# Fitting a nanobody to a Clostridium Cro/CI family regulator

How does a binder cover a patch of greasy helical side chains while accommodating the polar and charged groups around it? This site on a Cro/CI family transcriptional regulator from Clostridium poses that problem. Burying nonpolar surface is generally favorable, but only if the shapes fit and polar groups stripped of water find new partners.

Target sequence: MLKNKRLKLNLSIEELSIKLNIKEDYLRKLEDYPNTCDPDINLIIKLSKALKLNPVKVFLFFVEHIKKQDK

Starting nanobody: QVQLVETGGGLVQPGGSLRLSCTASGYTSRIYVMNWVRQAPGKGLEWLSGILQDLGVTYYVDSVKGRFTISRDNAKNTLYLQMNSLQPDDTAVYFCARVDFGSRGSRWRIYWGQGTQVTVSS

Predicted complex (target, then binder):
């Protein structure tokens, strides 16, 4: 979801990583391995603004694969 | 320490409606997302909807968009899920979940309720 939106906006990994003030490798991890990442709320908001997405939709992209730990 | 208690589940006929409630106590953070998540028998968790506290921004997955409405009563510390046009596929245990964004690294803290059963059957 995030990678496709970035590409539709013609943003390189370098350009988006600068906008987000994060390393390029971390941005690749956010796009390709979201289930391994816990971005903070500031990063979620910056990412939603840069990609023109709903911030709760961005949040759900990262949380959707988390197992319920206390059932 | 956050405690969450869901109520409002039950048996309804197809096409029926239910309103779930989630009452929260023991607040420890100021910025969080409140969520409704369901688990059908033998299946994984499905994160249905969320509301970002303070901003009031909401989101729904496509399968419930237009049928379910998330809302909040801050005075009662209560989260709601209004569920309309219920179908047998909506049968599941429904959980509220609070996700706090931690300041001590990258790990989120997730608080879960115990869940409430919703059964849609004639």
């Amino acid at each position: 979801m995030l990678k496709n939106k970035r590409l539709k906006l013609n943003l390189s990994i370098e350009e988006l990583s600068i906008k987000l003030n994060i390393k390029e490798d971390y941005l690749r991890k956010l796009e390709d391995y979201p289930n391994t990442c816990d971005p903070d709320i500031n990063l979620i908001i910056k990412l939603s603004k840069a990609l023109k997405l709903n911030p709760v939709k961005v949040f759900l992209f990262f949380v959707e694969h988390i197992k319920k730990q206390d059932k | 320490q956050v405690q969450l208690v869901e109520t409002g589940g039950g048996l309804v006929q197809p096409g029926g409606s239910l309103r779930l409630s989630c009452t929260a106590s023991g607040y420890t953070s100021r910025i969080y997302v409140m969520n409704w998540v369901r688990q059908a028998p033998g299946k994984g968790l499905e994160w249905l909807s969320g509301i970002l506290q303070d901003l009031g921004v909401t989101y729904y997955v496509d399968s419930v968009k237009g049928r379910f409405t998330i809302s909040r009563d801050n005075a009662k510390n209560t989260l709601y899920l209004q569920m309309n046009s219920l179908q047998p596929d909506d049968t599941a245990v429904y959980f509220c979940a609070r996700v706090d964004f931690g300041s001590r690294g990258s790990r989120w803290r997730i608080y879960w309720g115990q869940g409430t059963q919703v059964t849609v059957s004639s």

All structures and binding changes described here come from computation, with no laboratory measurement behind them. Numbering runs sequentially along each chain rather than following an antibody scheme, and residues belong to the nanobody unless marked as the target's. Each round applies one or two swaps to the current lead, the best design so far.

## 1. L52F and Y59K

Together, the CDR2 swaps L52F and Y59K are predicted to be strongly deleterious. In the starting design, L52 rests against target I41, while Y59 spreads across target N54, V56, K57 and L60. The variant cannot be placed reliably on the target. Trading a broad ring for a positive charge near target K57 is a plausible cause, but the bulkier F52 may share the blame.

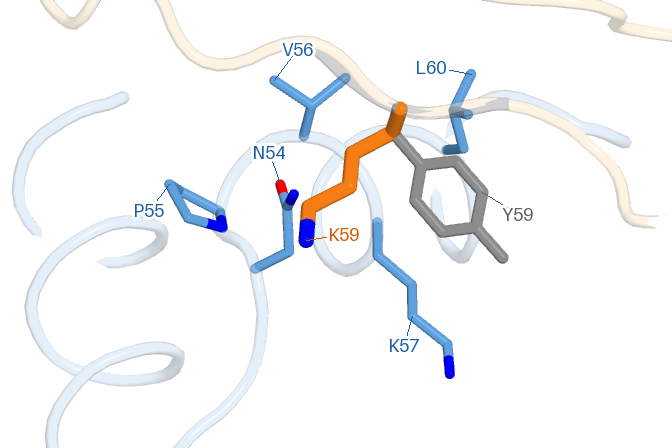
Y59K, with the variant overlaid on the earlier pose, shows the old side chain in gray, the new one in orange and target N54, P55, V56, K57 and L60 in blue. These views use one predicted model apiece and draw its polar contacts as dashes; the text follows the consensus of the predictions, so the two can differ.

## 2. V57A

V57A, also in CDR2, is predicted to be neutral. Valine lies against target P55 and V56, whereas alanine only grazes them and target N54. This packing seems to contribute little, and the starting design remains the current lead.

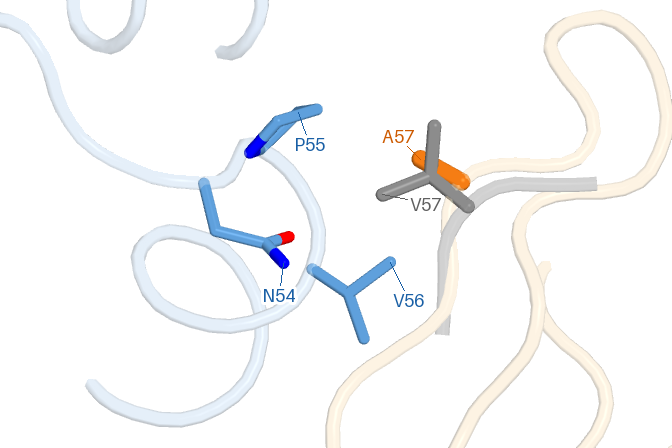
V57A is shown beside target N54, P55 and V56.

## 3. N35E and V99I

Pairing N35E in CDR1 with V99I in CDR3 is predicted to be deleterious. Both original residues contact target F59, and the variant has no dependable pose. A carboxylate may be costly to bury beside that ring, or isoleucine may crowd it.

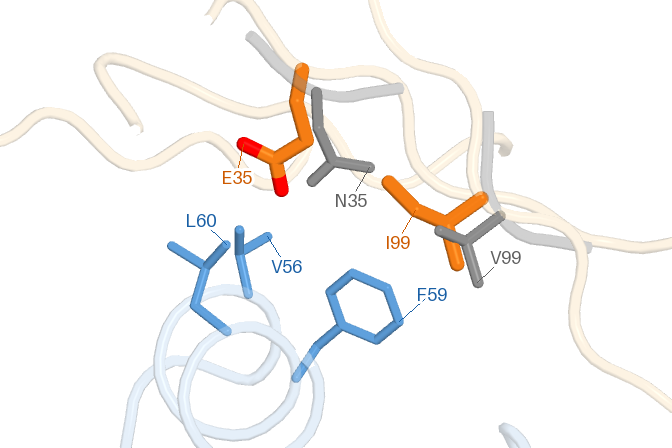
N35E and V99I appear with target V56, F59 and L60.

## 4. I31T and T58I

I31T in CDR1 and T58I in CDR2 are jointly predicted to be beneficial. T31 touches target I41 as isoleucine does, and position 58 keeps its backbone hydrogen bond to target N54, a bond that needs no particular side chain. These unchanged contacts do not explain the gain. Both swaps enter the current lead.

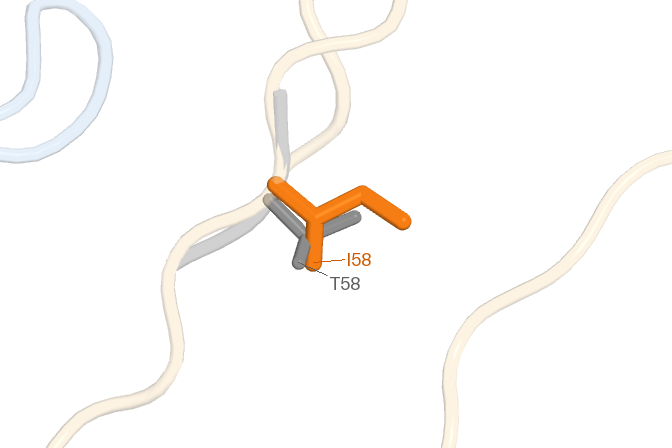
T58I is shown with no target residue near enough to draw.

## 5. G50R and L52M

The prediction for G50R with L52M, both in CDR2, is strongly deleterious. G50 just brushes target V56, and L52 meets target I41. No trustworthy pose emerges for the variant. A long, charged arginine may not fit where glycine sits, although methionine's effect cannot be separated out.

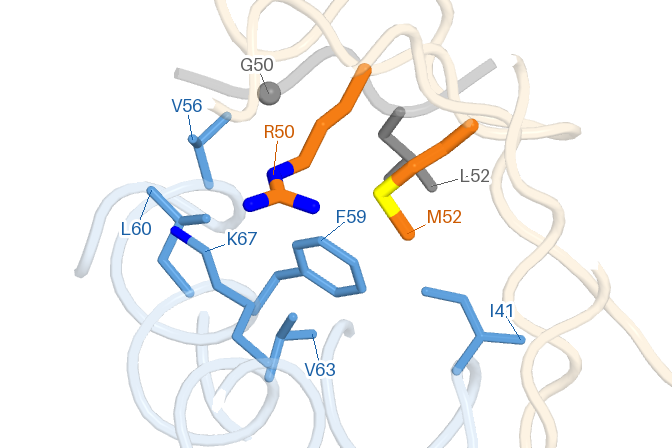
G50R and L52M are drawn with target I41, V56, F59, L60, V63 and K67.

## 6. N35Y and F101E

Combining N35Y in CDR1 with F101E in CDR3 is predicted to be deleterious. Y35 reaches beyond target F59 to target V56 and L60, hydrogen bonding to the backbone of both, and V99 gains target V63. However, E101 keeps only target I41, giving up phenylalanine's contacts with target I44 and F59. Y59 also loses target N54, and W108 loses its backbone hydrogen bond to target D38. The new contacts may be outweighed by the cost of putting a charge on a nonpolar patch.

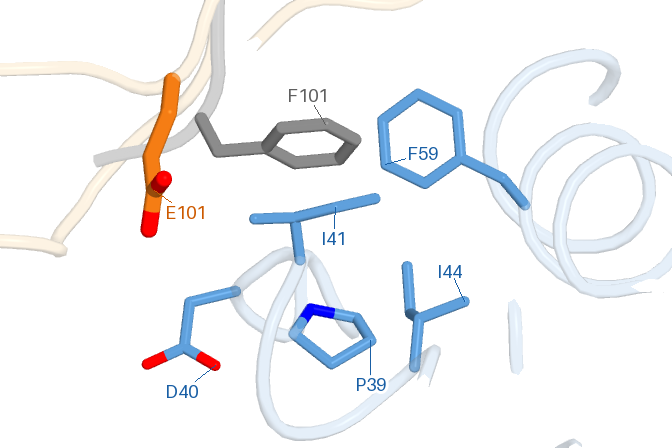
F101E is shown among target P39, D40, I41, I44 and F59.

## 7. M34S and G102R

M34S in CDR1 plus G102R in CDR3 is predicted to be deleterious. Position 34 has no consistent target contact either way, arginine loses glycine's faint touch on target D40, and N35 slips off target F59. The effect may be indirect, since this methionine usually supports a nanobody's core and glycine permits unusual loop shapes.

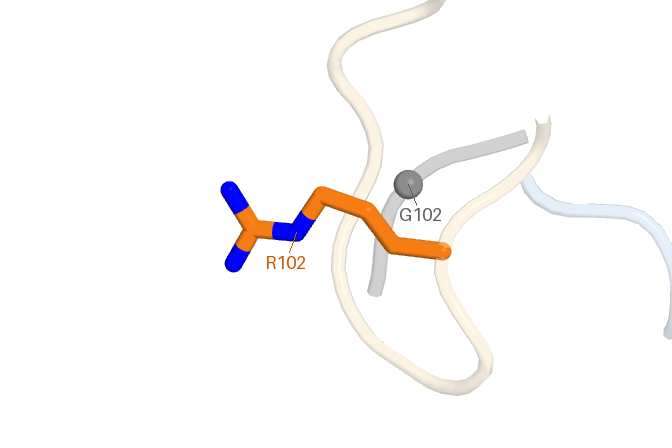
G102R appears without any target residue within drawing range.

## 8. R104S

On its own, the CDR3 swap R104S is predicted to be neutral. Arginine skims target N21 and D40, and serine skims only the latter. The positive charge apparently earns little despite the nearby aspartate. The current lead is unchanged.

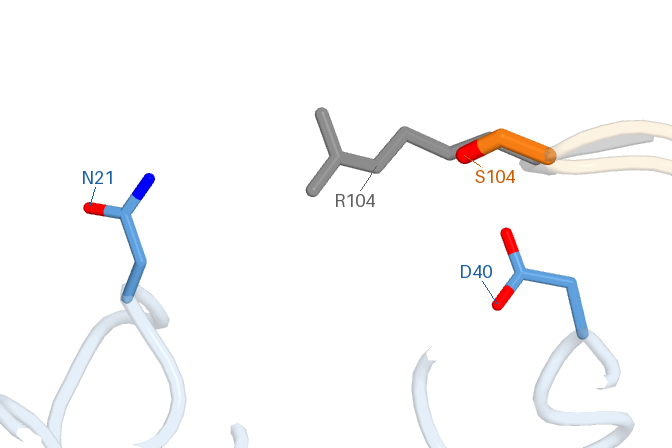
R104S is drawn with target N21 and D40.

## 9. Y59I

Y59I in CDR2 is predicted to be strongly deleterious. Tyrosine spans target N54, V56, K57 and L60, while the isoleucine variant has no reliable placement. This single swap suggests that hydrophobicity is insufficient here: a short, branched side chain probably cannot match the ring's reach and flat face.

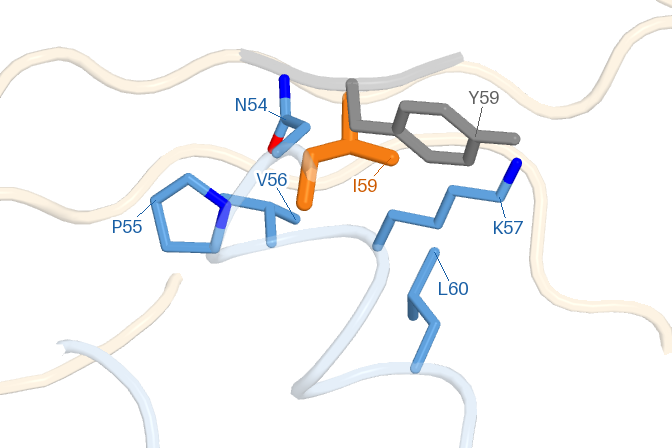
Y59I is overlaid on the earlier pose beside target N54, P55, V56, K57 and L60.

## 10. L55N and F101T

Making L55N in CDR2 alongside F101T in CDR3 is predicted to be strongly deleterious. Leucine's contact with target I45 dwindles with asparagine. Threonine merely grazes target P39, D40 and I41, where phenylalanine covers target I41, I44 and F59. N35, V57 and Y59 each lose a contact too. Both swaps remove nonpolar surface, which may loosen the wider interface.

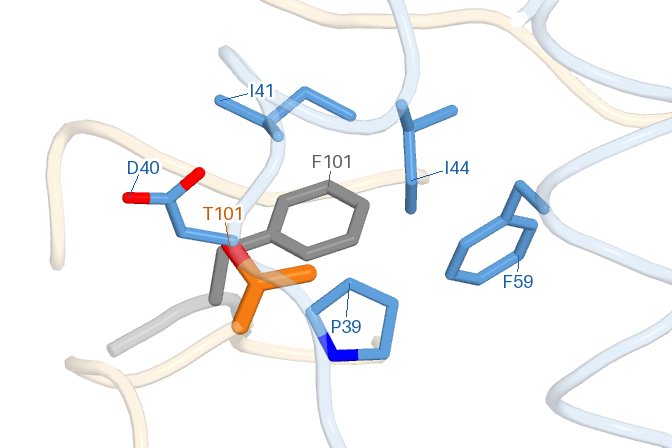
F101T appears with target P39, D40, I41, I44 and F59.

## 11. W108I

For W108I in CDR3, the predicted effect is strongly deleterious. Tryptophan lies against target D38, P39, F59, F62 and V63, with a backbone hydrogen bond to target D38 and another hydrogen bond to the backbone of target P39. Isoleucine retains only glancing contacts with target D38, P39 and V63. The indole's combination of a large surface and a hydrogen bond donor probably suits this junction of loop and helix.

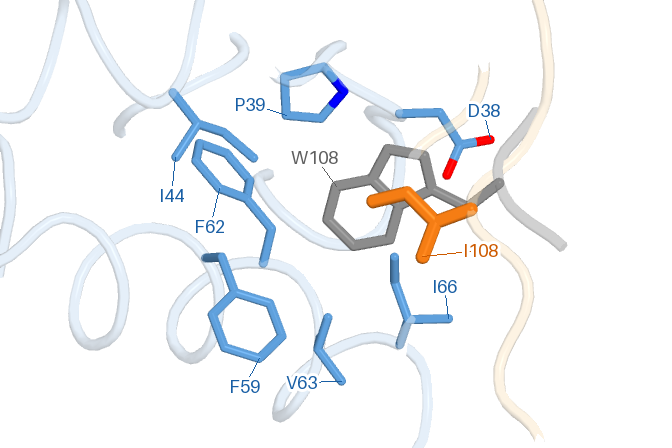
W108I is shown with target D38, P39, I44, F59, F62, V63 and I66.

## 12. V33F

The CDR1 swap V33F is predicted to be strongly deleterious. Phenylalanine keeps valine's contact with target F59 and adds target V56. Meanwhile, T31 loses target I41, N35 loses target F59, and I58 loses its hydrogen bond to target N54. The larger ring seems to act as a wedge, displacing its neighbors.

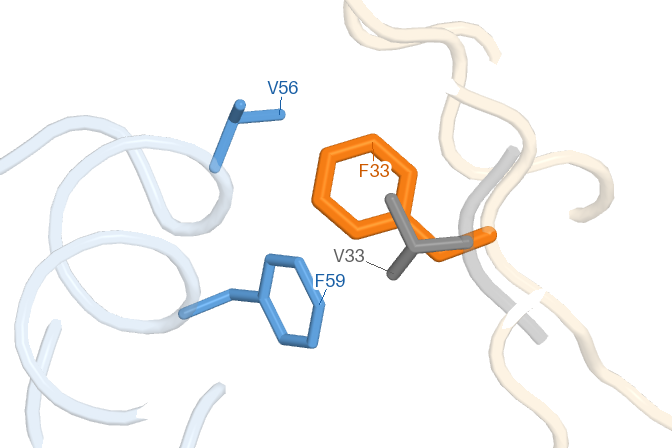
V33F is drawn beside target V56 and F59.

## 13. V57A and Y59V

V57A and Y59V together are predicted to be strongly deleterious. The original CDR2 pair covers target N54 through K57 as well as target L60, and the variant's pose is uncertain. Given rounds 2 and 9, losing the tyrosine is the likelier cause.

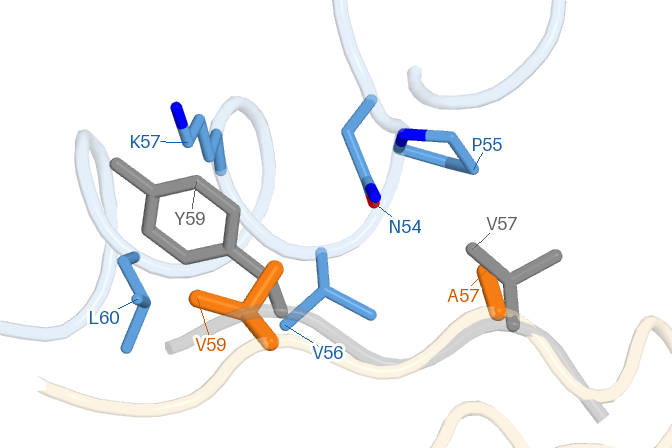
Y59V and V57A appear with target N54, P55, V56, K57 and L60.

## 14. I110Y

In CDR3, I110Y is predicted to be beneficial. Isoleucine contacts target I66 alone, while tyrosine reaches target V63 as well. There appears to be room here for a ring to cover more of the nonpolar helix face. The swap joins the current lead.

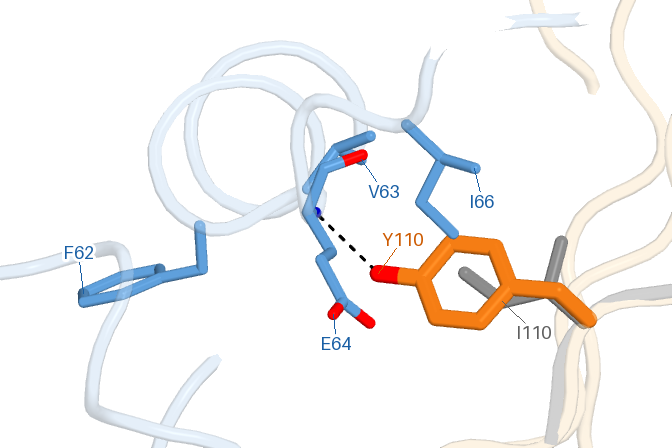
I110Y is shown alongside target F62, V63, E64 and I66.

## 15. D54I and R104S

D54I in CDR2 combined with R104S in CDR3 is predicted to be beneficial. Neither original residue holds a steady target contact in the current lead. Afterward, I54 lightly touches target I41 and I45, and S104 grazes target D40. L52 gains target P55, though V57 loses target V56, and F101 and W108 lose target I44.

Replacing a charge near two target isoleucines with a hydrocarbon plausibly helps. The neutral result for R104S in round 8 supports that reading, but it comes from an earlier lead. Both swaps are carried forward.

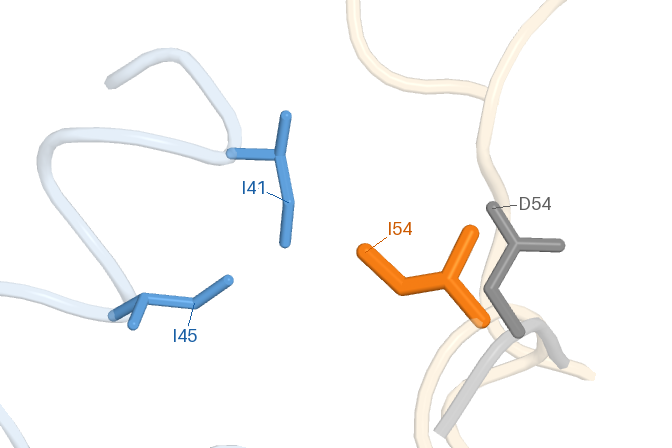
D54I is drawn with target I41 and I45.

## 16. N35H

N35H in CDR1 is predicted to be strongly deleterious. Asparagine now only brushes target F59 and L60, whereas histidine presses against both. W47 also gains target E64 and K67, and V57 regains target V56. These added contacts do not account for the result, though burying a larger polar group may carry a cost. N35 stays.

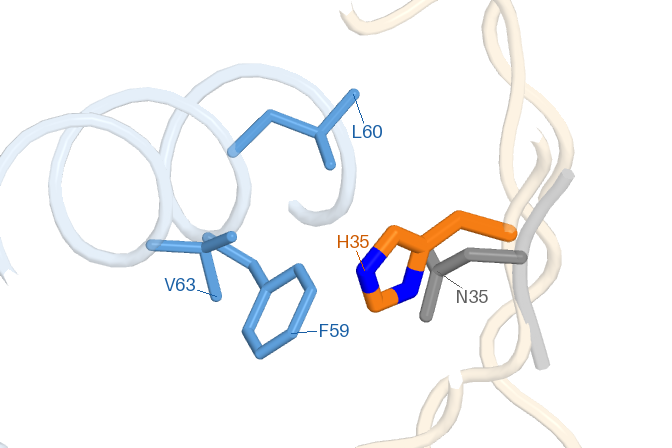
N35H appears beside target F59, L60 and V63.

## The final design and what the target wants

The best design is the lead from round 15, carrying I31T, D54I, T58I, R104S and I110Y. Its interface is modelled with confidence, and its predicted binding is far better than that of the starting nanobody.

Final sequence: QVQLVETGGGLVQPGGSLRLSCTASGYTSRTYVMNWVRQAPGKGLEWLSGILQILGVIYYVDSVKGRFTISRDNAKNTLYLQMNSLQPDDTAVYFCARVDFGSSGSRWRYYWGQGTQVTVSS

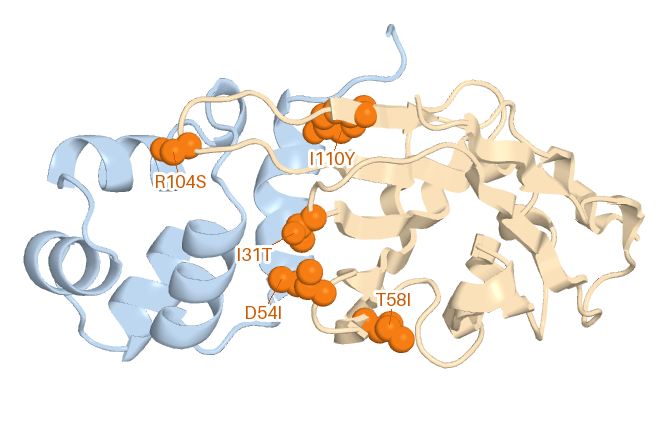
The final complex shows the target in pale blue and the nanobody in pale orange, with side chains that differ from the start as orange spheres.

The predictions favor aromatic anchors on the target's nonpolar helices. Y59 covers the stretch around target V56 and L60, while W108 bridges the target's D38–P39 loop and its F59, F62 and V63. F101, on target I41 and F59, probably belongs with them, although it is only replaced in paired swaps. Framework W47 against target L60 and V63, L52 against target I41 and P55, and the I58 backbone hydrogen bond complete the main contacts.

Around target F59, the predictions favor keeping the compact V33 and N35, and more tentatively V99 and nearby G50. The edges look more adaptable, tolerating smaller residues at 57 and 104 and favoring tyrosine at 110 and probably a nonpolar residue at 54, though neither of the last two is a firm contact in the final model. The changes to avoid are shrinking the aromatic anchors, bringing charge onto the nonpolar patch, and adding bulk at its center, even when that bulk creates new contacts.